Single mutations in a nanobody against ubiquinone biosynthesis O-methyltransferase

The target is a bacterial ubiquinone biosynthesis O-methyltransferase, and the sequence shown may be only one domain of it. The binder is a nanobody, and both chains are numbered sequentially from their first residue.

Target sequence: MEFERIADIKRLNFIIKTLQQYLPQGAEVLDVGCGNGVISRSLGANGFNVKGIDISEKTIAKAKSLNTFSNVSFEVCSAEQLVASGKKYHAVICSEVLEHLNEPDKLLQTLHETIHDSGVLIVTVPNGNGPGSFL

Starting nanobody sequence: QVQLVESGGGLVQAEGSLRLSCLVSGDLFDIAQLGWYRQAPGKQREFVARIFVLGNTDYADSVRGRFTISKDNSKKTLYLQMGSLQPEDTAVYYCRLRAYGDYWGQGTQVTVSS

A model of the two together, with the target as the first chain:
């Protein structure tokens, strides 16, 4: 349990640093499969405009209840629905999502359509069985 | 359970220098925007400086060029080096940590005599 907390912090630190290296403050970021919004809120606290999406209404309701950042919003939405809207982002985060999908390549293609031309896609997956699952 | 403890305040003559420290306990230091704010008597708390996770910094115009914010990740400590101090810098200085929560220290007094 202590190792999993350390791994979560290291992963979040990597995501934040990577975005700060490539993007200006105020850049638009999409957090796909945002869960309770920990990544979304951490990026908001670090100067990004963030939209978190998840297909679970219960999960998004919890994310909204925990949110105190005006530059962070949450929506019940799939990635495919978001592509249909035509909205593009400077960065897309897909953390710990792909391992749950039958067709992860199709999601990656969908997410590519939501990114501005010189935008950033960050994908993280578990390294199997526990601590040390960093990219 | 994040705690922020400021130290290094005190009385200093105008044009003098001080270094403030903020020791952070808990596990949020490495993912947080860290900053210093101050509140003079009878005034609202105001922004002084911040440092982002990557290490880039931002300053209020009133302190730019005189103050330097920095951090030591291994010691989990945030610093504010204050130079060319003036009486209008007299205030209680607060450390702030912003991550997926928002936390403040108790403050340390800085008094600059003319």
């Amino acid at each position: 349990m202590e190792f999993e907390r350390i791994a979560d912090i290291k992963r979040l630190n990597f995501i934040i640093k990577t975005l700060q290296q490539y993007l200006p403050q105020g850049a638009e970021v999409l957090d796909v499969g945002c869960g309770n919004g920990v990544i979304s809120r951490s990026l908001g606290a670090n100067g990004f405009n963030v939209k978190g999406i998840d297909i679970s209404e219960k999960t998004i309701a919890k994310a909204k209840s925990l949110n105190t950042f005006s530059n962070v919003s949450f929506e019940v939405c799939s990635a495919e629905q978001l592509v249909a809207s035509g909205k593009k982002y400077h960065a897309v985060i897909c953390s710990e999502v792909l391992e749950h999908l039958n067709e992860p390549d199709k999601l990656l293609q969908t997410l590519h359509e939501t990114i501005h031309d010189s935008g950033v896609l960050i994908v993280t997956v578990p390294n199997g069985n526990g601590p040390g699952s960093f990219l | 359970q994040v705690q922020l403890v400021e130290s290094g305040g005190g009385l200093v003559q105008a044009e003098g220098s001080l270094r403030l420290s903020c020791l952070v306990s808990g596990d949020l230091f490495d993912i947080a925007q860290l900053g210093w704010y101050r509140q003079a008597p009878g005034k609202q708390r105001e922004f002084v400086a911040r440092i982002f996770v990557l290490g880039n910094t931002d300053y209020a115009d009133s302190v730019r060029g005189r103050f330097t914010i920095s951090k030591d990740n291994s010691k989990k400590t945030l610093y504010l080096q204050m130079g060319s101090l003036q009486p209008e810098d007299t205030a209680v200085y607060y450390c702030r940590l912003r991550a997926y929560g928002d936390y403040w220290g108790q403050g340390t007094q800085v008094t600059v005599s003319s």

Every structure described here, and every gain, loss or neutral result, is a computational estimate, not a laboratory measurement.

The first variant carried L28F, a mutation in the nanobody's CDR1. It ranked far worse than the starting design, which therefore remained the working design. L28 had made no steady contact with the target. With F28 in its place, the model no longer settled on a confident bound arrangement, so there were no new contacts to compare. Phenylalanine is larger than leucine and aromatic, and the added bulk may have been hard to accommodate, though the contacts alone do not establish this.

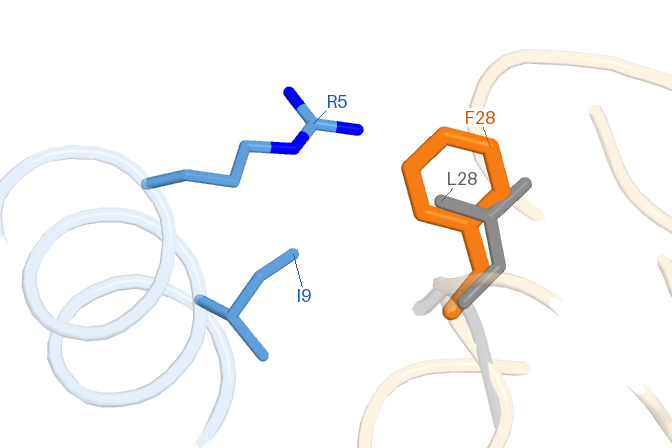
Close-up of L28F, with the old side chain in gray, the new one in orange and target residues R5 and I9 in blue; the variant is laid onto the earlier design's pose. Each close-up shows one of several predicted models, with close polar atoms joined by dashes; a bond that most other predictions lack is treated as absent in the text.

The second variant changed CDR3 through R98M. It outperformed the starting design in silico and became the new working design. R98 had made only slight contact with the target's A45 and F69, whereas M98 packed against both. A likely reason is polarity: arginine carries a positive charge that finds no partner among these two nonpolar residues, while methionine is uncharged and suits them better.

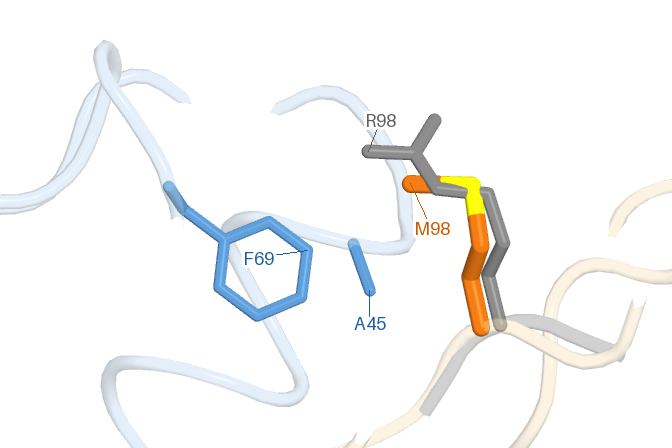
Close-up of R98M beside target residues A45 and F69.

Next came V53I, in CDR2. This variant ranked worse, and V53 was kept. The position itself looked almost unchanged, since both valine and isoleucine packed against the target's I16 and K17. The differences lay elsewhere: the binder's Y100 gained a contact with L12, but L54 lost its backbone hydrogen bond to Q20. Isoleucine is slightly larger than valine, and the extra size may have disturbed the neighboring L54, though that remains an inference.

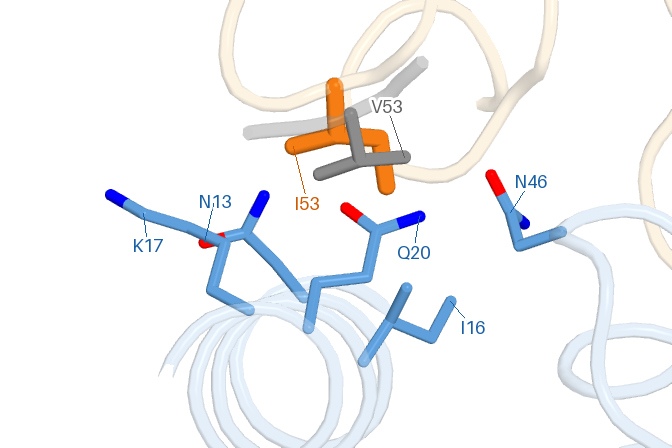
Close-up of V53I, with target residues N13, I16, K17, Q20 and N46.

The fourth variant tested I31F in CDR1. It was predicted to diminish binding by a large margin, so the mutation was not carried forward. In the working design, I31 sat among I9, L12, N13 and I16 on a target helix, and its backbone hydrogen-bonded to N46. The model found no confident pose for F31, which leaves no reliable contacts to set against these. One plausible reading is that the bulkier aromatic ring does not fit where the isoleucine had been.

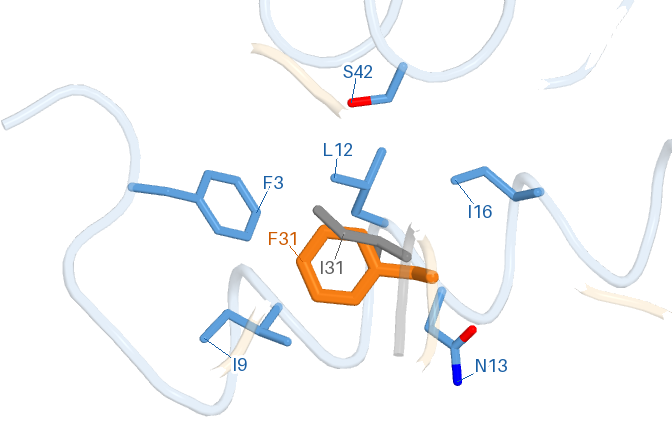
Close-up of I31F, with target residues F3, I9, L12, N13, I16 and S42.

A99N followed, in CDR3 and right beside M98. It underperformed the working design in silico by a wide margin, and A99 stayed. That alanine made only light contact with the target's R41, S42, A45 and F69. Once it was replaced by asparagine, the predicted complex lost its confident arrangement. Asparagine is both larger and more polar than alanine, and either property could be a poor match for a spot so close to the target; this single variant cannot separate the two.

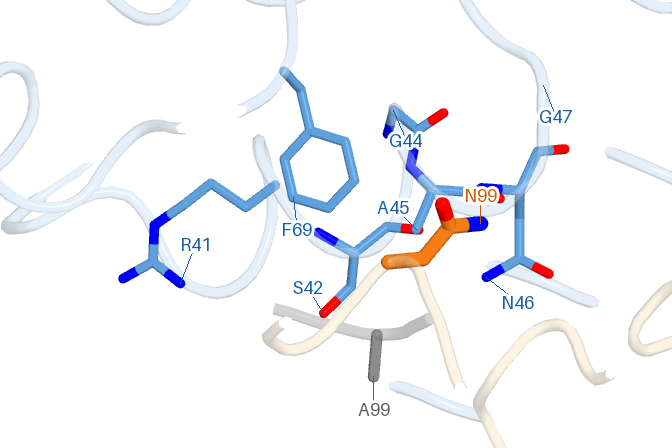
Close-up of A99N, with target residues R41, S42, G44, A45, N46, G47 and F69; the variant is laid onto the earlier design's pose.

The sixth variant introduced F52W in CDR2. It ranked better than the working design and replaced it, so W52 now joined M98. F52 had packed against the target's Q25 and N46. W52 kept both contacts and added G47. Both side chains are aromatic, but tryptophan is the larger, and its extra surface probably accounts for the wider reach.

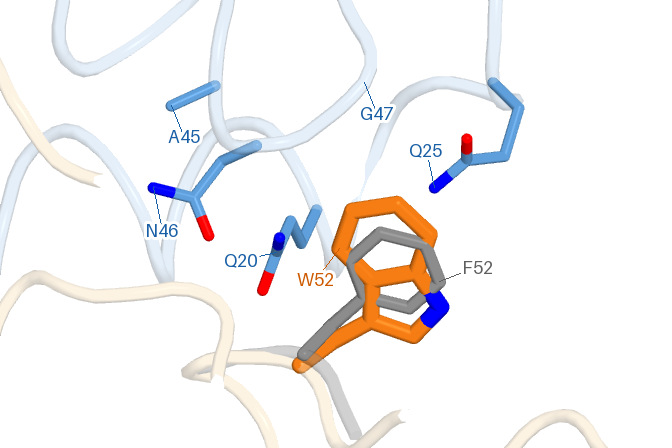
Close-up of F52W, with target residues Q20, Q25, A45, N46 and G47.

The next variant was D30G, back in CDR1. It was predicted to diminish binding, and the working design kept D30. The listed contact does not explain the drop: residue 30 hydrogen-bonds to the target's N13 through its backbone, and that bond was present with either amino acid. What the mutation removed was a negatively charged side chain, which may contribute in some way that the contacts do not show.

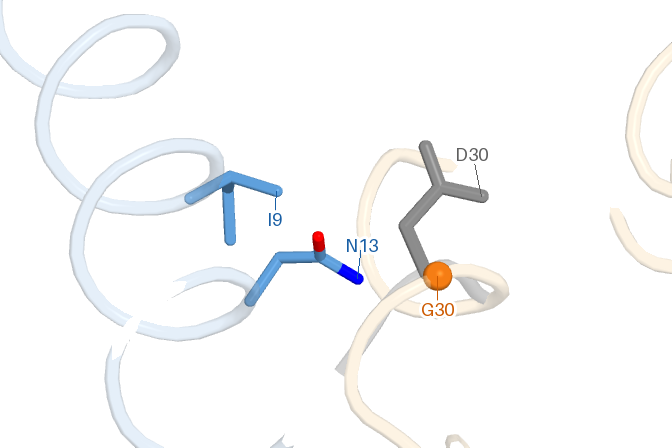
Close-up of D30G, with target residues I9 and N13.

L54G, in CDR2, was then tried. This variant ranked worse and was set aside. L54 packed against K17, Q20 and Q21 of the target, while its backbone hydrogen-bonded to Q20. G54 held on to the backbone bond but lost all of the packing. Because glycine has no side chain beyond a hydrogen, the missing side-chain contact is the likeliest reason for the decline.

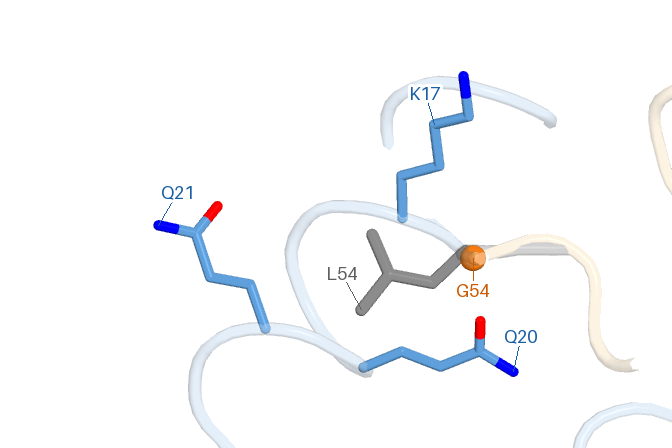
Close-up of L54G, with target residues K17, Q20 and Q21.

The ninth variant returned to position 28 in CDR1, this time with L28I. It was predicted to boost binding, and it became the working design, which now held M98, W52 and I28. The direct change was small: L28 had no steady target contact, and I28 only grazed I9. Nearby, the binder's D27 also gained packing against I9. Leucine and isoleucine are equally nonpolar and almost the same size, so the benefit may come from the different shape of the side chain, but such modest contacts explain it only in part.

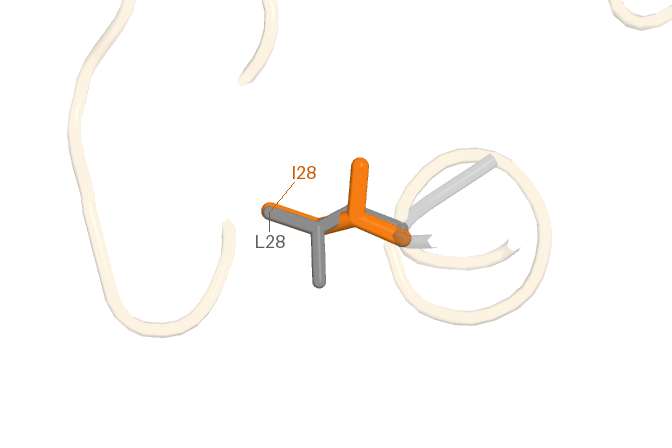
Close-up of L28I, where no target residue lies close enough to be drawn.

L54A revisited position 54 in CDR2. In silico it performed on a par with the working design, and with no gain to carry forward, L54 stayed. A54 kept the backbone hydrogen bond to the target's Q20 and still packed against that residue, but it gave up the contacts with K17 and Q21. Set beside the weaker result for glycine, this suggests that a small nonpolar side chain may be enough here, and that leucine's further reach adds little.

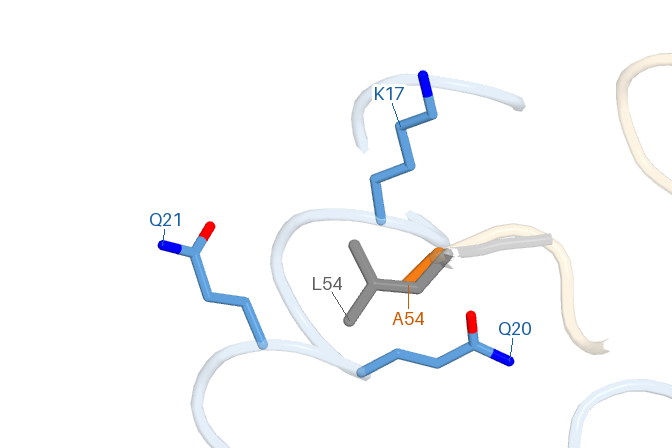
Close-up of L54A, with target residues K17, Q20 and Q21.

The following variant placed phenylalanine at position 28 again, now as I28F. It ranked far worse, and I28 was retained. This time the model did give a pose to examine. The slight touch on the target's I9 was replaced by an equally slight one on F3, and the backbone hydrogen bond from the binder's Y100 to S42 disappeared. As with the earlier phenylalanine variant, size is a reasonable suspect, since the larger ring gained almost nothing on the target.

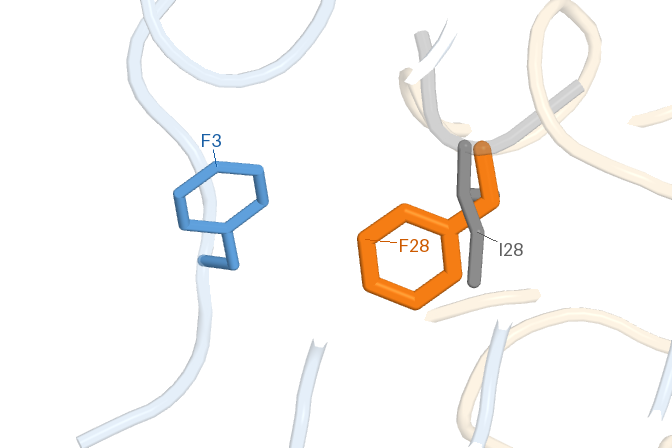
Close-up of I28F, with target residue F3.

I31A, in CDR1, then cut a side chain down where phenylalanine had earlier enlarged it. This variant underperformed in silico, and the working design did not change. I31 had packed against I9, L12, N13 and I16, with a backbone hydrogen bond to N46; A31 kept only the contact with L12. The binder's I28 picked up packing on I9, which evidently did not make up for the loss. Alanine is probably too small to fill the space that isoleucine occupies.

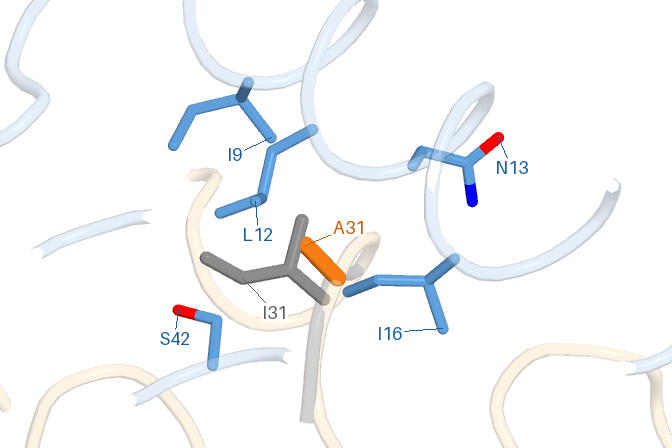
Close-up of I31A, with target residues I9, L12, N13, I16 and S42.

D102Q moved to the far end of CDR3. It ranked about the same as the working design, so D102 was left in place. On contacts alone an improvement might have been expected: D102 merely brushed the target's T68, while Q102 formed a hydrogen bond to T68 and packed against F69. The new contacts do not explain the flat result. It is a useful reminder that a longer list of contacts need not mean stronger predicted binding.

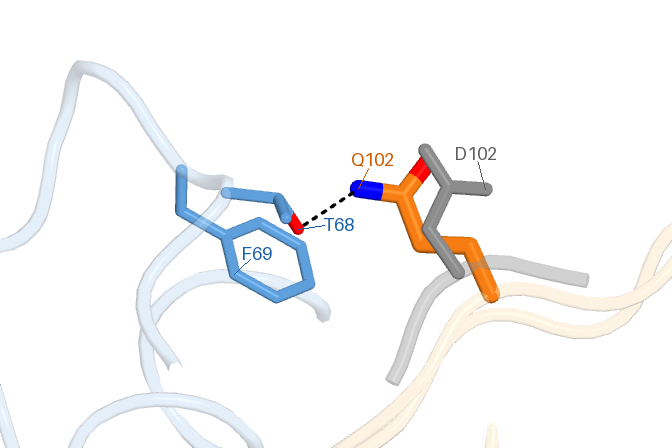
Close-up of D102Q, with target residues T68 and F69.

Position 28 was mutated once more, with I28S. This variant ranked worse, and I28 was kept. The isoleucine's light touch on the target's I9 vanished, and S28 had no steady contact of its own. Serine is smaller and more polar than isoleucine, so it is less suited to sit near a nonpolar residue such as I9. The contact lost was slight, however, and may not be the whole story.

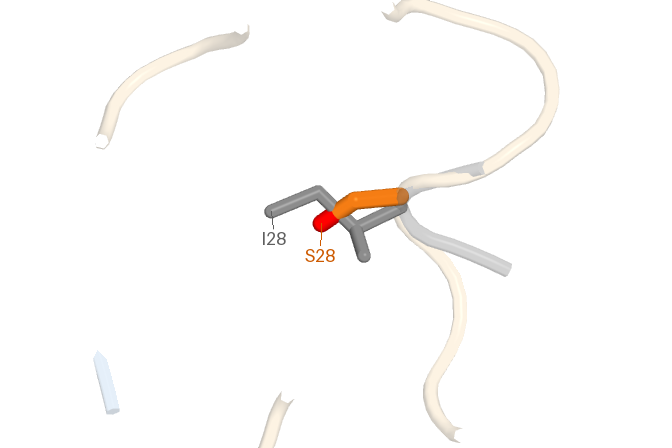
Close-up of I28S, where no target residue lies close enough to be drawn.

The next variant was Y100W, in CDR3. Its predicted binding was essentially level with that of the working design, which kept Y100. The tyrosine packed against the target's V38 and R41, and its backbone hydrogen-bonded to R41 and S42. W100 preserved both backbone bonds and the packing on V38, but exchanged the packing on R41 for contacts with E2, F3 and I9. Both residues are large and aromatic, which may be why one could stand in for the other.

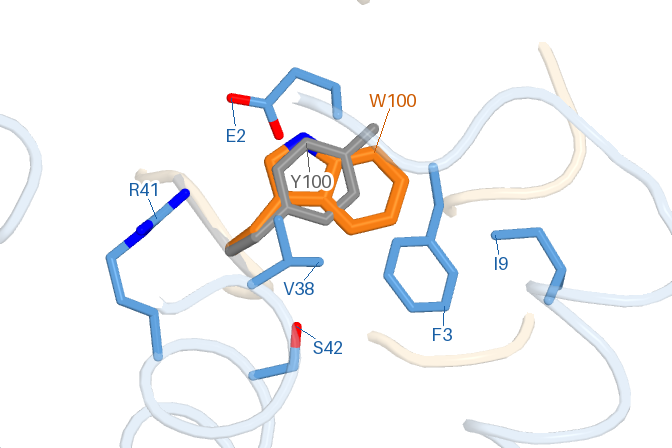
Close-up of Y100W, with target residues E2, F3, I9, V38, R41 and S42.

Y100H was tried at the same position. It was predicted to diminish binding severely, and the mutation was rejected. The model found no confident pose for H100, so the fate of the tyrosine's contacts with V38, R41 and S42 cannot be traced. Histidine is aromatic too, but it is smaller and more polar than tyrosine or tryptophan, which may make it a poor neighbor for V38.

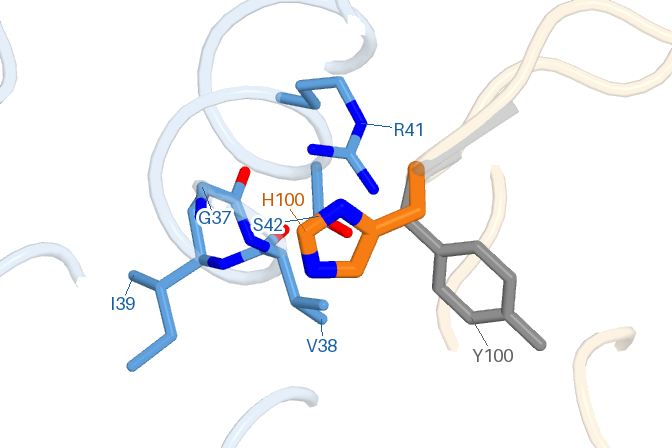
Close-up of Y100H, with target residues G37, V38, I39, R41 and S42; the variant is laid onto the earlier design's pose.

The best design overall was therefore the starting nanobody with R98M, F52W and L28I, and it ranked far better than the start.

Final nanobody sequence: QVQLVESGGGLVQAEGSLRLSCLVSGDIFDIAQLGWYRQAPGKQREFVARIWVLGNTDYADSVRGRFTISKDNSKKTLYLQMGSLQPEDTAVYYCRLMAYGDYWGQGTQVTVSS

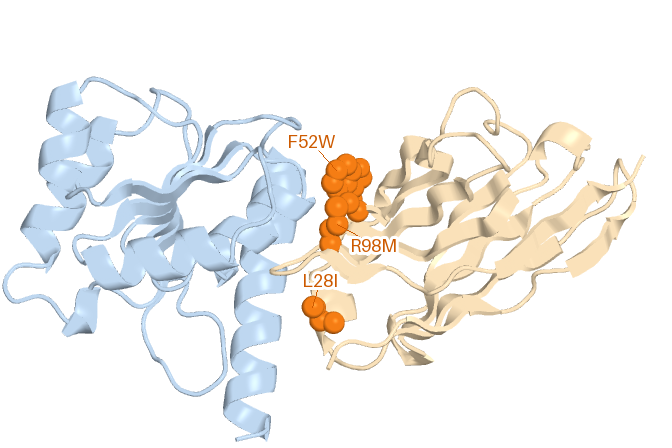
The whole final complex, with the target in pale blue, the nanobody in pale orange and the side chains that differ from the start as orange spheres.

Taken together, the predictions favor a binder that presents mostly nonpolar and aromatic side chains to this target. At the center, position 31 favors isoleucine, which fills the space along I9, L12, N13 and I16; alanine appears too small and phenylalanine too large. Position 100 favors a large aromatic residue beside V38, either tyrosine or tryptophan, but not histidine. Position 52 favors tryptophan over phenylalanine near Q25, N46 and G47, and position 98 favors uncharged methionine over arginine near F69.

Other positions call for restraint. Position 28 favors isoleucine over leucine, with serine worse and phenylalanine strongly disfavored. Position 54 needs some side chain, since alanine matched leucine and glycine did not. Valine at 53, alanine at 99 and aspartate at 30 are best left alone, though each was tested against only one alternative. Position 102 tolerated either aspartate or glutamine. Q33, whose side chain hydrogen-bonds to the backbone of A45, was never varied, so its importance remains untested. The main things to avoid are added bulk at 28 and 31, a larger polar residue at 99, and the loss of side-chain packing at 31 and 54.